Editing a minibinder against a fibronectin type III domain-containing protein

The target was a fibronectin type III domain-containing protein from Streptosporangiales.

Target sequence: MTALAPRALKVTADQGALVELRWTLPADARRYPVVLQRSPVKKGEQAITALTQGTTSTRVAGLDPDAGYCFLVGVPLRISESTTVAWSKPTCIRGAVARSAQ

Starting binder sequence: NEDDEAERALIAAFISVASLPDKEKRRQLKEVLKEIADSKGFPRFLREMARDLASALEALEKADSKEEKKEAKKQFEKQLSQMLAMLRFFDQ

Predicted starting complex, target first:
């Protein structure tokens, strides 16, 4: 079901502490919830953010303007099995490198 | 099937606890979140959401100033809403 993964994930605005992301969803993926994974995170910050069904953009706030980050967007297909998310390719800002992509 | 019964019971417990008054909700939610985070029957993203929410609850409990409590409560409620919406979608 990797055919359901979000596509063309990109950063459409970077204001340092605030970043806007956009992506496309395959038609069959639109009925599922969307999750955002960001790294790195500090204690107390969300590693996983749940977005509403069919979402194709989001704003990420509270970032360190001088730090690099990587983002993944995924479509969870089930919650009863250990490997059930169709993940996008990662996109990164400010020189970060995705070392352990899914 | 029978392997799903424990996970479905935890989902139902989480949804039930989310509707309790704040003080009682926080105590019971810690227990449910730990069980979700430790359960290999849940996908990794959901276990991470449970850990994030448990950390937000811990931050709320440890907040000392009025401003820290206000911010911690905002983050806790946001994450609780996100996890509740996720679980309700799949509980259907």
């Amino acid at each position: 079901m990797t055919a359901l993964a979000p596509r063309a994930l990109k950063v459409t605005a970077d204001q340092g502490a605030l970043v806007e992301l956009r992506w496309t969803l395959p038609a069959d993926a639109r009925r599922y919830p969307v999750v955002l994974q960001r790294s790195p995170v500090k204690k107390g910050e969300q590693a996983i953010t749940a977005l509403t069904q069919g979402t194709t953009s989001t704003r990420v706030a509270g970032l360190d303007p001088d730090a690099g980050y990587c983002f993944l967007v995924g479509v969870p297909l089930r919650i009863s099995e250990s490997t059930t998310v169709a993940w996008s390719k990662p996109t990164c800002i400010r020189g970060a490198v995705a070392r352990s992509a899914q | 099937n029978e392997d799903d019964e424990a996970e479905r019971a935890l989902i139902a417990a989480f949804i039930s606890v989310a509707s309790l008054p704040d003080k009682e909700k926080r105590r019971q939610l810690k227990e449910v979140l730990k069980e979700i985070a430790d359960s290999k029957g849940f996908p990794r993203f959901l276990r991470e959401m449970a850990r994030d929410l448990a950390s937000a609850l811990e931050a709320l409990e440890k907040a000392d100033s009025k401003e820290e409590k206000k911010e911690a409560k905002k983050q806790f409620e946001k994450q609780l809403s996100q996890m509740l919406a996720m679980l309700r979608f799949f509980d259907q």

All structures and binding changes described here were predicted by computation, not measured.

In round 1, F89S appeared in the model to leave the binder far worse at binding the target. F89, on binder helix 4, had packed against target Y32 and P33, and the variant could not be placed reliably. A small, polar serine probably could not replace the phenyl ring against those two cyclic side chains.

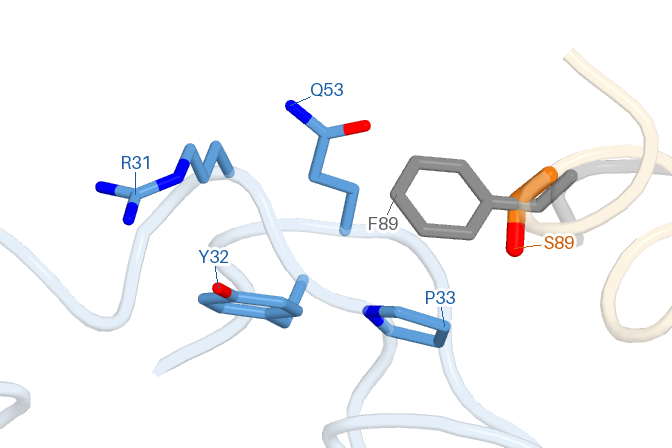
F89S near target Y32 and P33, with the old side chain gray, the new one orange and target residues blue. Dashes in these pictures mark polar contacts in a single prediction; the discussion ignores those that don't recur across predictions.

Round 2 introduced F42H+K78L, and predicted binding became far looser. Binder F42, in a loop, had only grazed target I79, as K78 on helix 4 had grazed target Q46. No dependable binding arrangement emerged, and such faint contacts did not explain the loss.

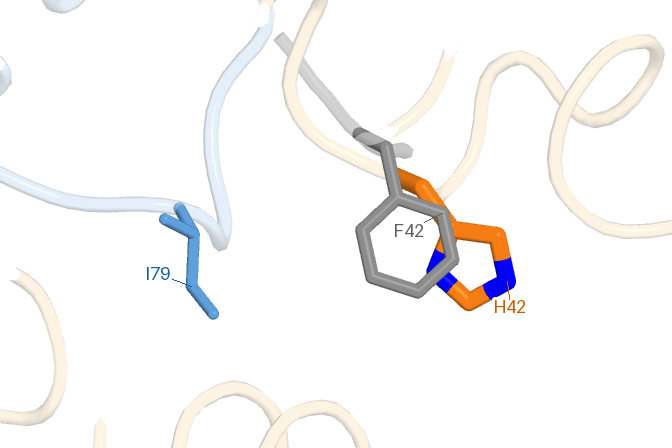
F42H near target I79, with the variant laid onto the parent's pose.

Per the model, Q79A in round 3 probably impaired recognition severely. Binder Q79, on helix 4, had rested against target Q46, which alanine was presumably too short to reach. The variant's placement was uncertain, and the starting design remained the parent sequence.

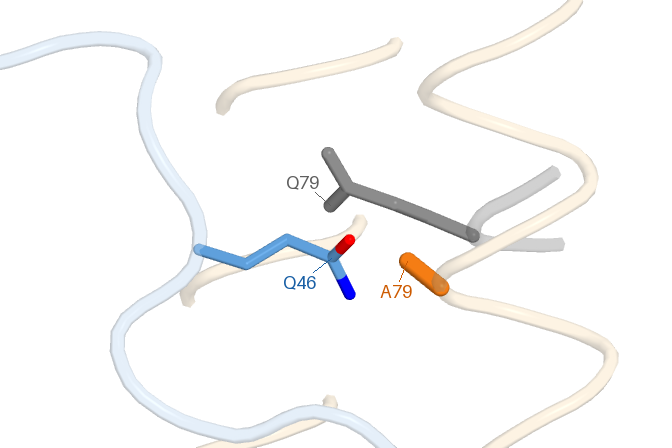
Q79A near target Q46, superimposed on the parent's pose.

The R44D+E48Q variant of round 4 gained predicted affinity and became the parent sequence. On binder helix 3, R44 had made no lasting contact, whereas D44 brushed target S82 and Q102. Q48 packed against target A47 and I48 just as E48 had. A neutral amide may have suited that nonpolar patch better than a charge, but neither edit was tested alone.

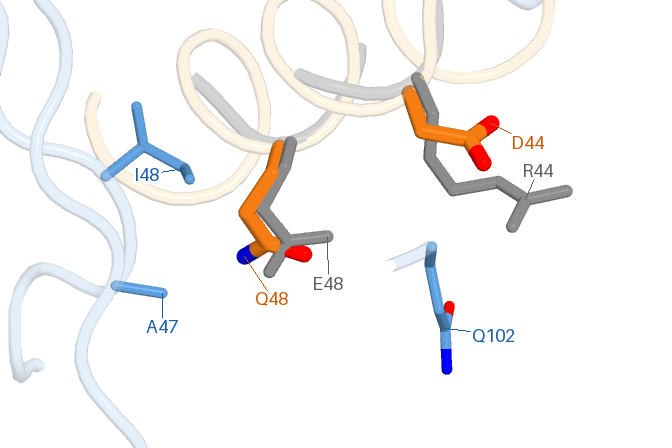
R44D+E48Q with target A47, I48 and Q102.

In round 5, N1Y+P43T appeared to make the modelled binder far worse, with no reliable placement. Binder N1 had no steady contact, but the loop residue P43 had lain against target I79, E81 and S82. Threonine, which branches close to the backbone, may have fitted poorly where the two loops met.

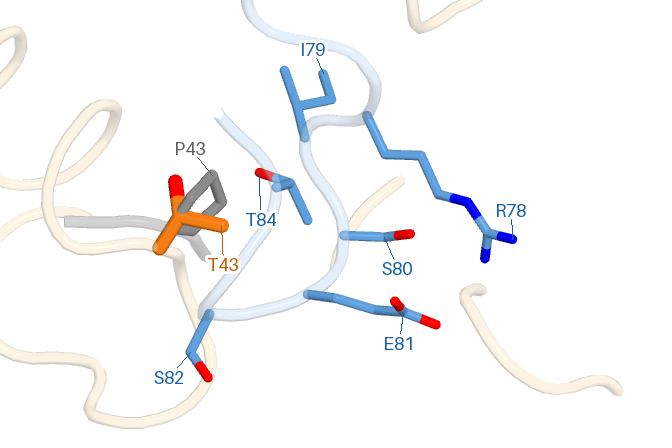
P43T near target I79, E81 and S82, overlaid on the parent's pose.

With N1Y+F42I in round 6, predicted binding loosened. Binder position 1 stayed out of contact, and I42 lost the light touch of F42 on target I79, E81 and S82. Binder P43 traded target E81 and S82 for T84, while binder F45 lost target I79, suggesting that the loop had shifted.

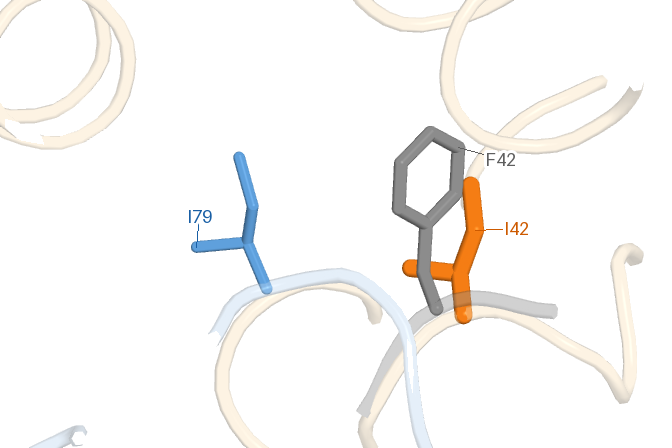
F42I beside target I79.

According to the model, F89L+F90N in round 7 probably impaired recognition greatly. Binder F89 had covered target Y32 and P33, and binder F90 had packed against target P33, P76, L77, R78 and I79. The variant had no trustworthy pose, plausibly because a smaller leucine and a polar asparagine could not cover this largely nonpolar surface.

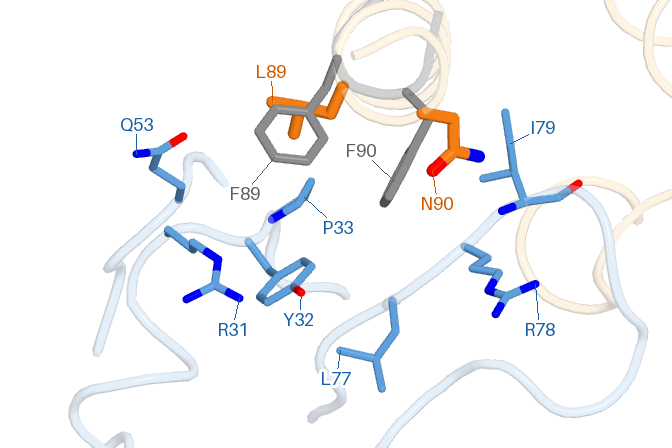
F89L+F90N near target Y32, P33 and L77 to I79, laid onto the parent's pose.

The P43A variant of round 8 gained predicted affinity and was carried forward. Where proline had packed against target I79, E81 and S82, alanine packed against I79 and formed a backbone hydrogen bond with it. Binder G41 also gained a backbone bond to target E81. Unlike proline, alanine has a backbone NH, and this, together with its small size, probably let the loops pair.

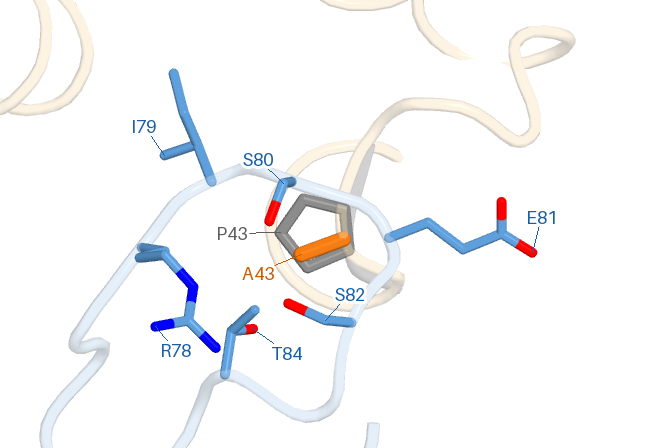
P43A beside target R78 to S82 and T84.

In round 9, A59V+K62E appeared in the model to leave the binder better at binding, and both edits joined the parent sequence. Neither helix 3 position had held a steady contact. Now V59 packed against target K43, while binder E62 and E58 formed salt bridges with it. Acids for the lysine's charged tip and valine for its hydrocarbon stem offered a likely explanation, though the edits' shares were unknown.

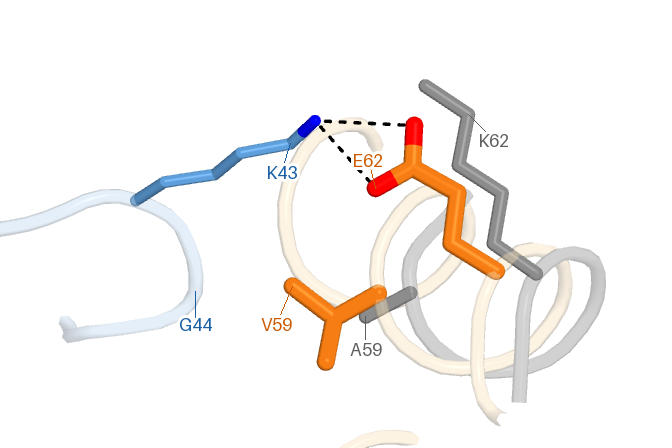
A59V+K62E with target K43 and G44.

Introducing G41Y+F45M in round 10 gave looser predicted binding. Binder Y41 kept the backbone bond to target E81. On helix 3, F45 had sat among target V35, P76, I79 and V85; methionine reached I48 but lost V35 and I79. A flexible chain may have filled this hydrophobic site less well than a ring, although G41Y could also have contributed.

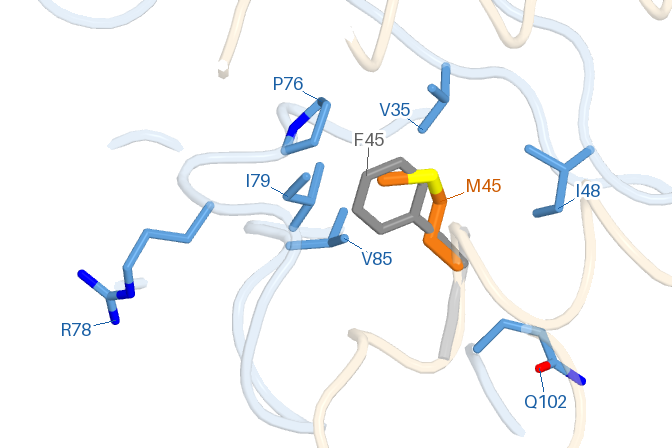
F45M among target V35, I48, P76, I79 and V85.

Per the model, L87I in round 11 probably left recognition intact. Binder L87, on helix 4, had only skimmed target I79, and isoleucine gave up that apparently dispensable contact. The edit was not kept.

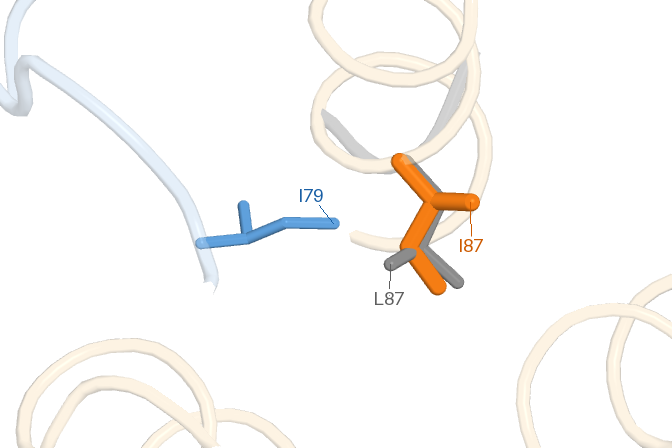
L87I near target I79.

The I11L+F42L variant of round 12 roughly kept its predicted affinity and was not adopted. Binder position 11, on helix 1, still grazed target I79. L42 retained light contact with target I79, S80 and E81 and added S82. Binder A43 and F45 lost packing against target T84 and V35, respectively, at no evident net cost.

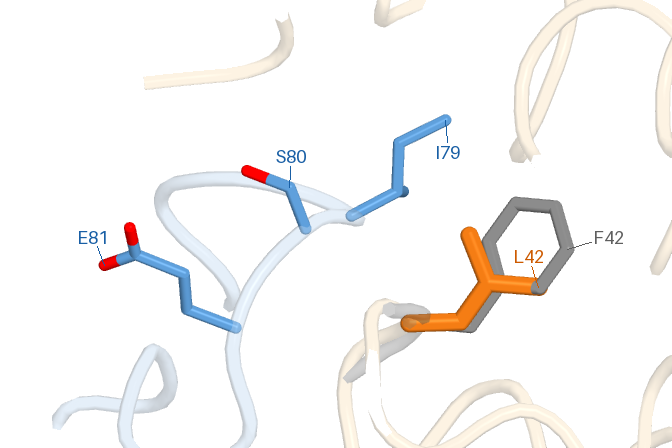
F42L beside target I79, S80 and E81.

In round 13, E31D+E35Q appeared to leave modelled binding no better or worse. Both positions, on binder helix 2, lacked steady target contacts before and after. Binder D44 gained a backbone bond to target S82 without clear benefit, and the parent sequence stood.

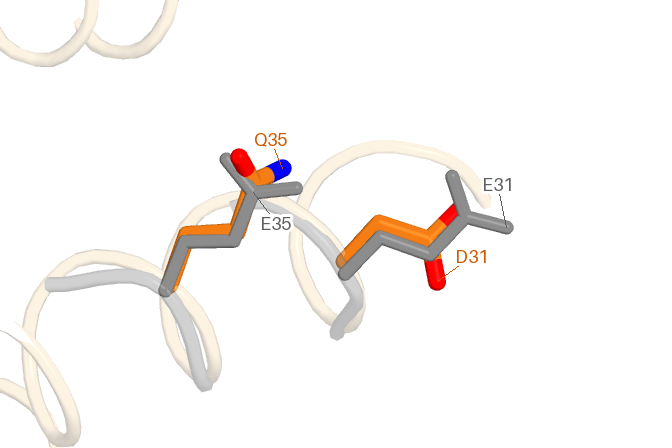
E31D+E35Q, with no target residue near enough to draw.

With S16A in round 14, predicted binding held about steady, and the edit was set aside. Neither residue at this helix 1 position engaged the target. Elsewhere, hydrogen bonds formed from binder D44 to target S82 and from binder Q48 to target Q102, while binder G41 lost its bond to target E81.

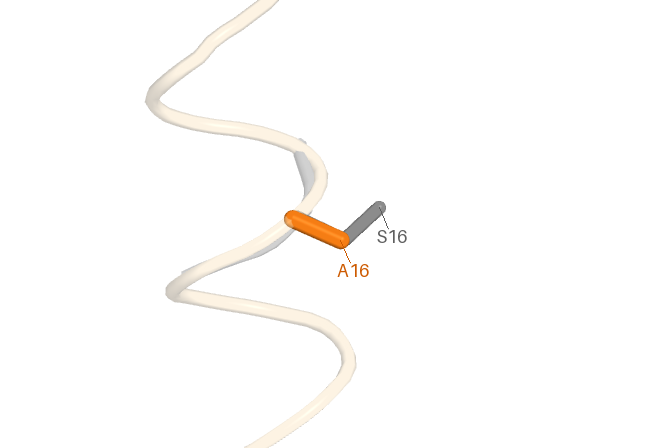
S16A, with no target residue close enough to show.

By the model's estimate, Q48M+S55T in round 15 probably impaired recognition. Binder M48 kept target I48 but lost A47. Further along helix 3, S55 had hydrogen-bonded to the backbone of target G44, whereas threonine leaned on target K43 instead. Either loss could have mattered, as could binder D44 parting from target Q102.

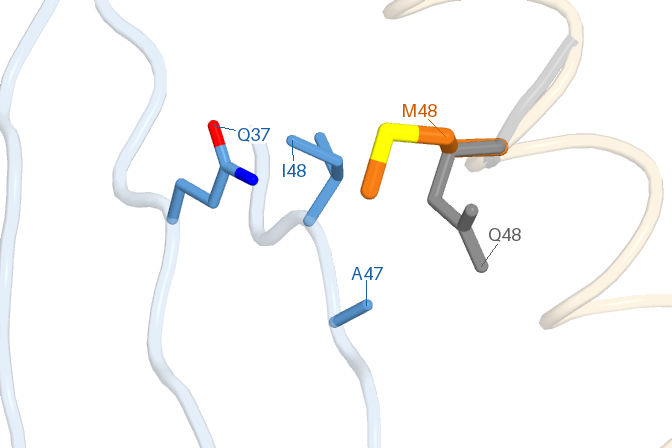
Q48M near target Q37, A47 and I48.

The Q82D variant of round 16 lost predicted affinity. Binder Q82, on helix 4, had hydrogen-bonded to target Q46 and the backbone of target A50. Aspartate kept the packing against A50 but neither bond, probably because it is shorter and lacks the amide's hydrogen bond donor.

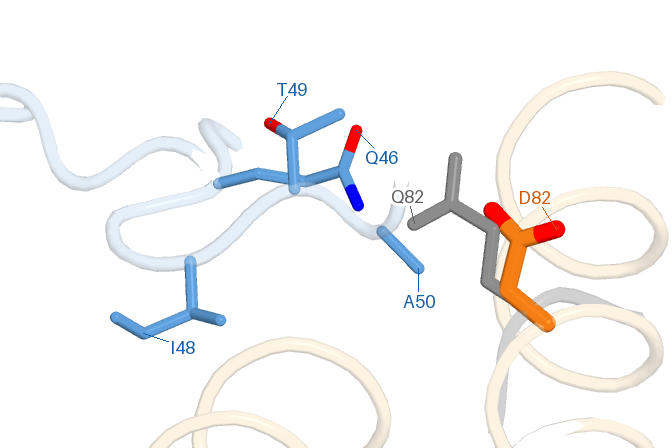
Q82D with target Q46, I48, T49 and A50.

In round 17, A43Y+F90V appeared in the model to leave the binder far worse. Y43 lay against target T83, abandoning alanine's backbone bond to target I79, and the bond from binder G41 to target E81 vanished too. V90 held none of the contacts of F90. Tyrosine was plausibly too large for the paired loops, and valine too small to reach the target.

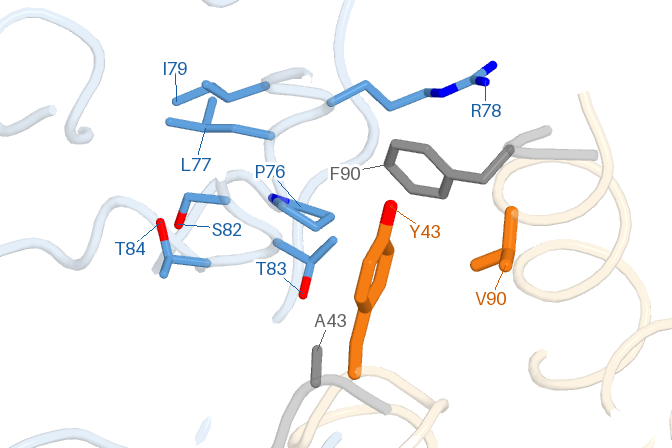
A43Y+F90V near target P76 to I79 and S82 to T84.

Round 18 introduced G41L+D52I, and predicted binding was far looser, with no credible pose. Binder D52, on helix 3, had hydrogen-bonded to the backbone of target A47 and I48, which an isoleucine side chain cannot do. Since the bond from binder position 41 to target E81 had survived tyrosine, D52I seemed the likelier cause, though it was not isolated.

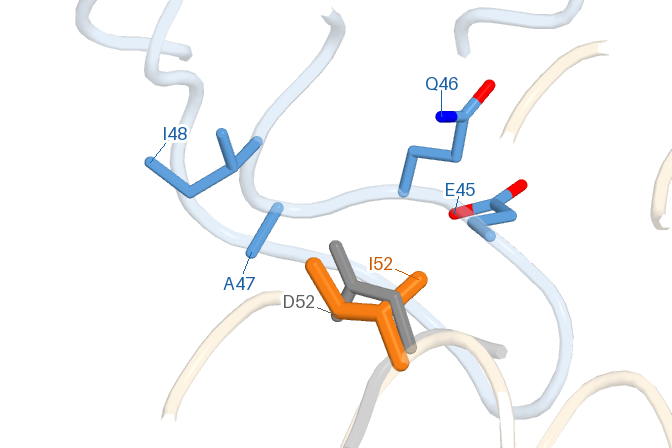
D52I near target E45 to I48, superimposed on the parent's pose.

Per the model, E7L+F42H in round 19 probably impaired recognition severely. Binder E7, on helix 1, had brushed target S80, and binder F42 had brushed target I79 to E81; neither replacement held a contact. Binder G41, D44 and F45 also lost target E81, Q102 and V35, respectively. Both variants containing F42H had fared badly, hinting that a polar ring unsettled the loop.

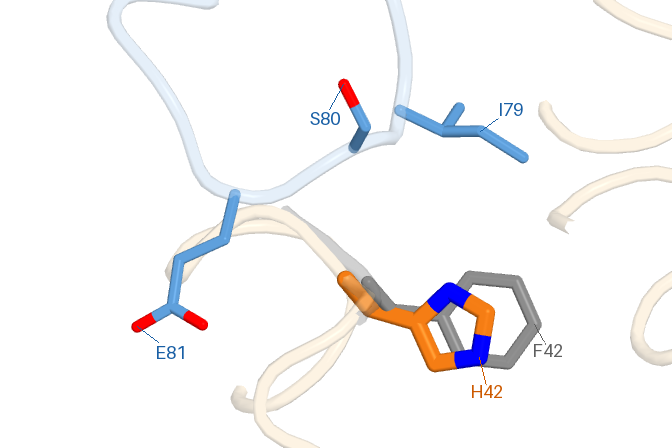
F42H beside target I79, S80 and E81.

The best design overall was the parent sequence reached in round 9, carrying P43A+R44D+E48Q+A59V+K62E. It was predicted to bind far better than the start, with a confidently modelled interface.

Final binder sequence: NEDDEAERALIAAFISVASLPDKEKRRQLKEVLKEIADSKGFADFLRQMARDLASALEVLEEADSKEEKKEAKKQFEKQLSQMLAMLRFFDQ

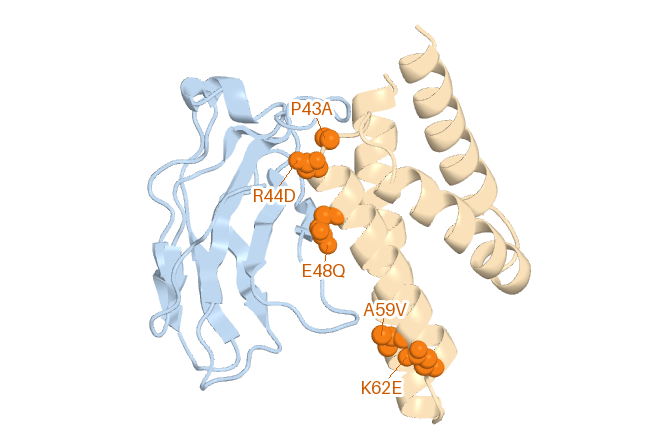
The whole final complex, with the target pale blue, the binder pale orange and side chains that differ from the start as orange spheres.

The predictions favored aromatic side chains on this target's nonpolar surface: binder F45 against target V35, P76, I79 and V85, and binder F89 and F90 around target Y32, P33 and P76 to I79, supported by binder L46 and M86. Beside these, they favored a binder loop that paired with the backbone of target I79 and E81, with a small alanine at position 43 and phenylalanine or leucine at 42.

Along target K43 to A50, the predictions mostly favored polar partners. Binder D52, S55 and Q82 supplied hydrogen bonds to the backbone, and binder Q48 and Q79 supplied long, neutral side chains for packing. Target K43 was best met by the binder's acidic E58 and E62 and nonpolar V59.

The clearest things to avoid, from single edits, were serine at binder position 89, alanine at 79 and aspartate at 82. Less certainly, because the edits came in pairs, the predictions disfavored replacing F45 or F90, threonine or tyrosine at 43, histidine or isoleucine at 42, and giving up the hydrogen bonds of D52 or S55. Conservative edits away from the interface made little predicted difference.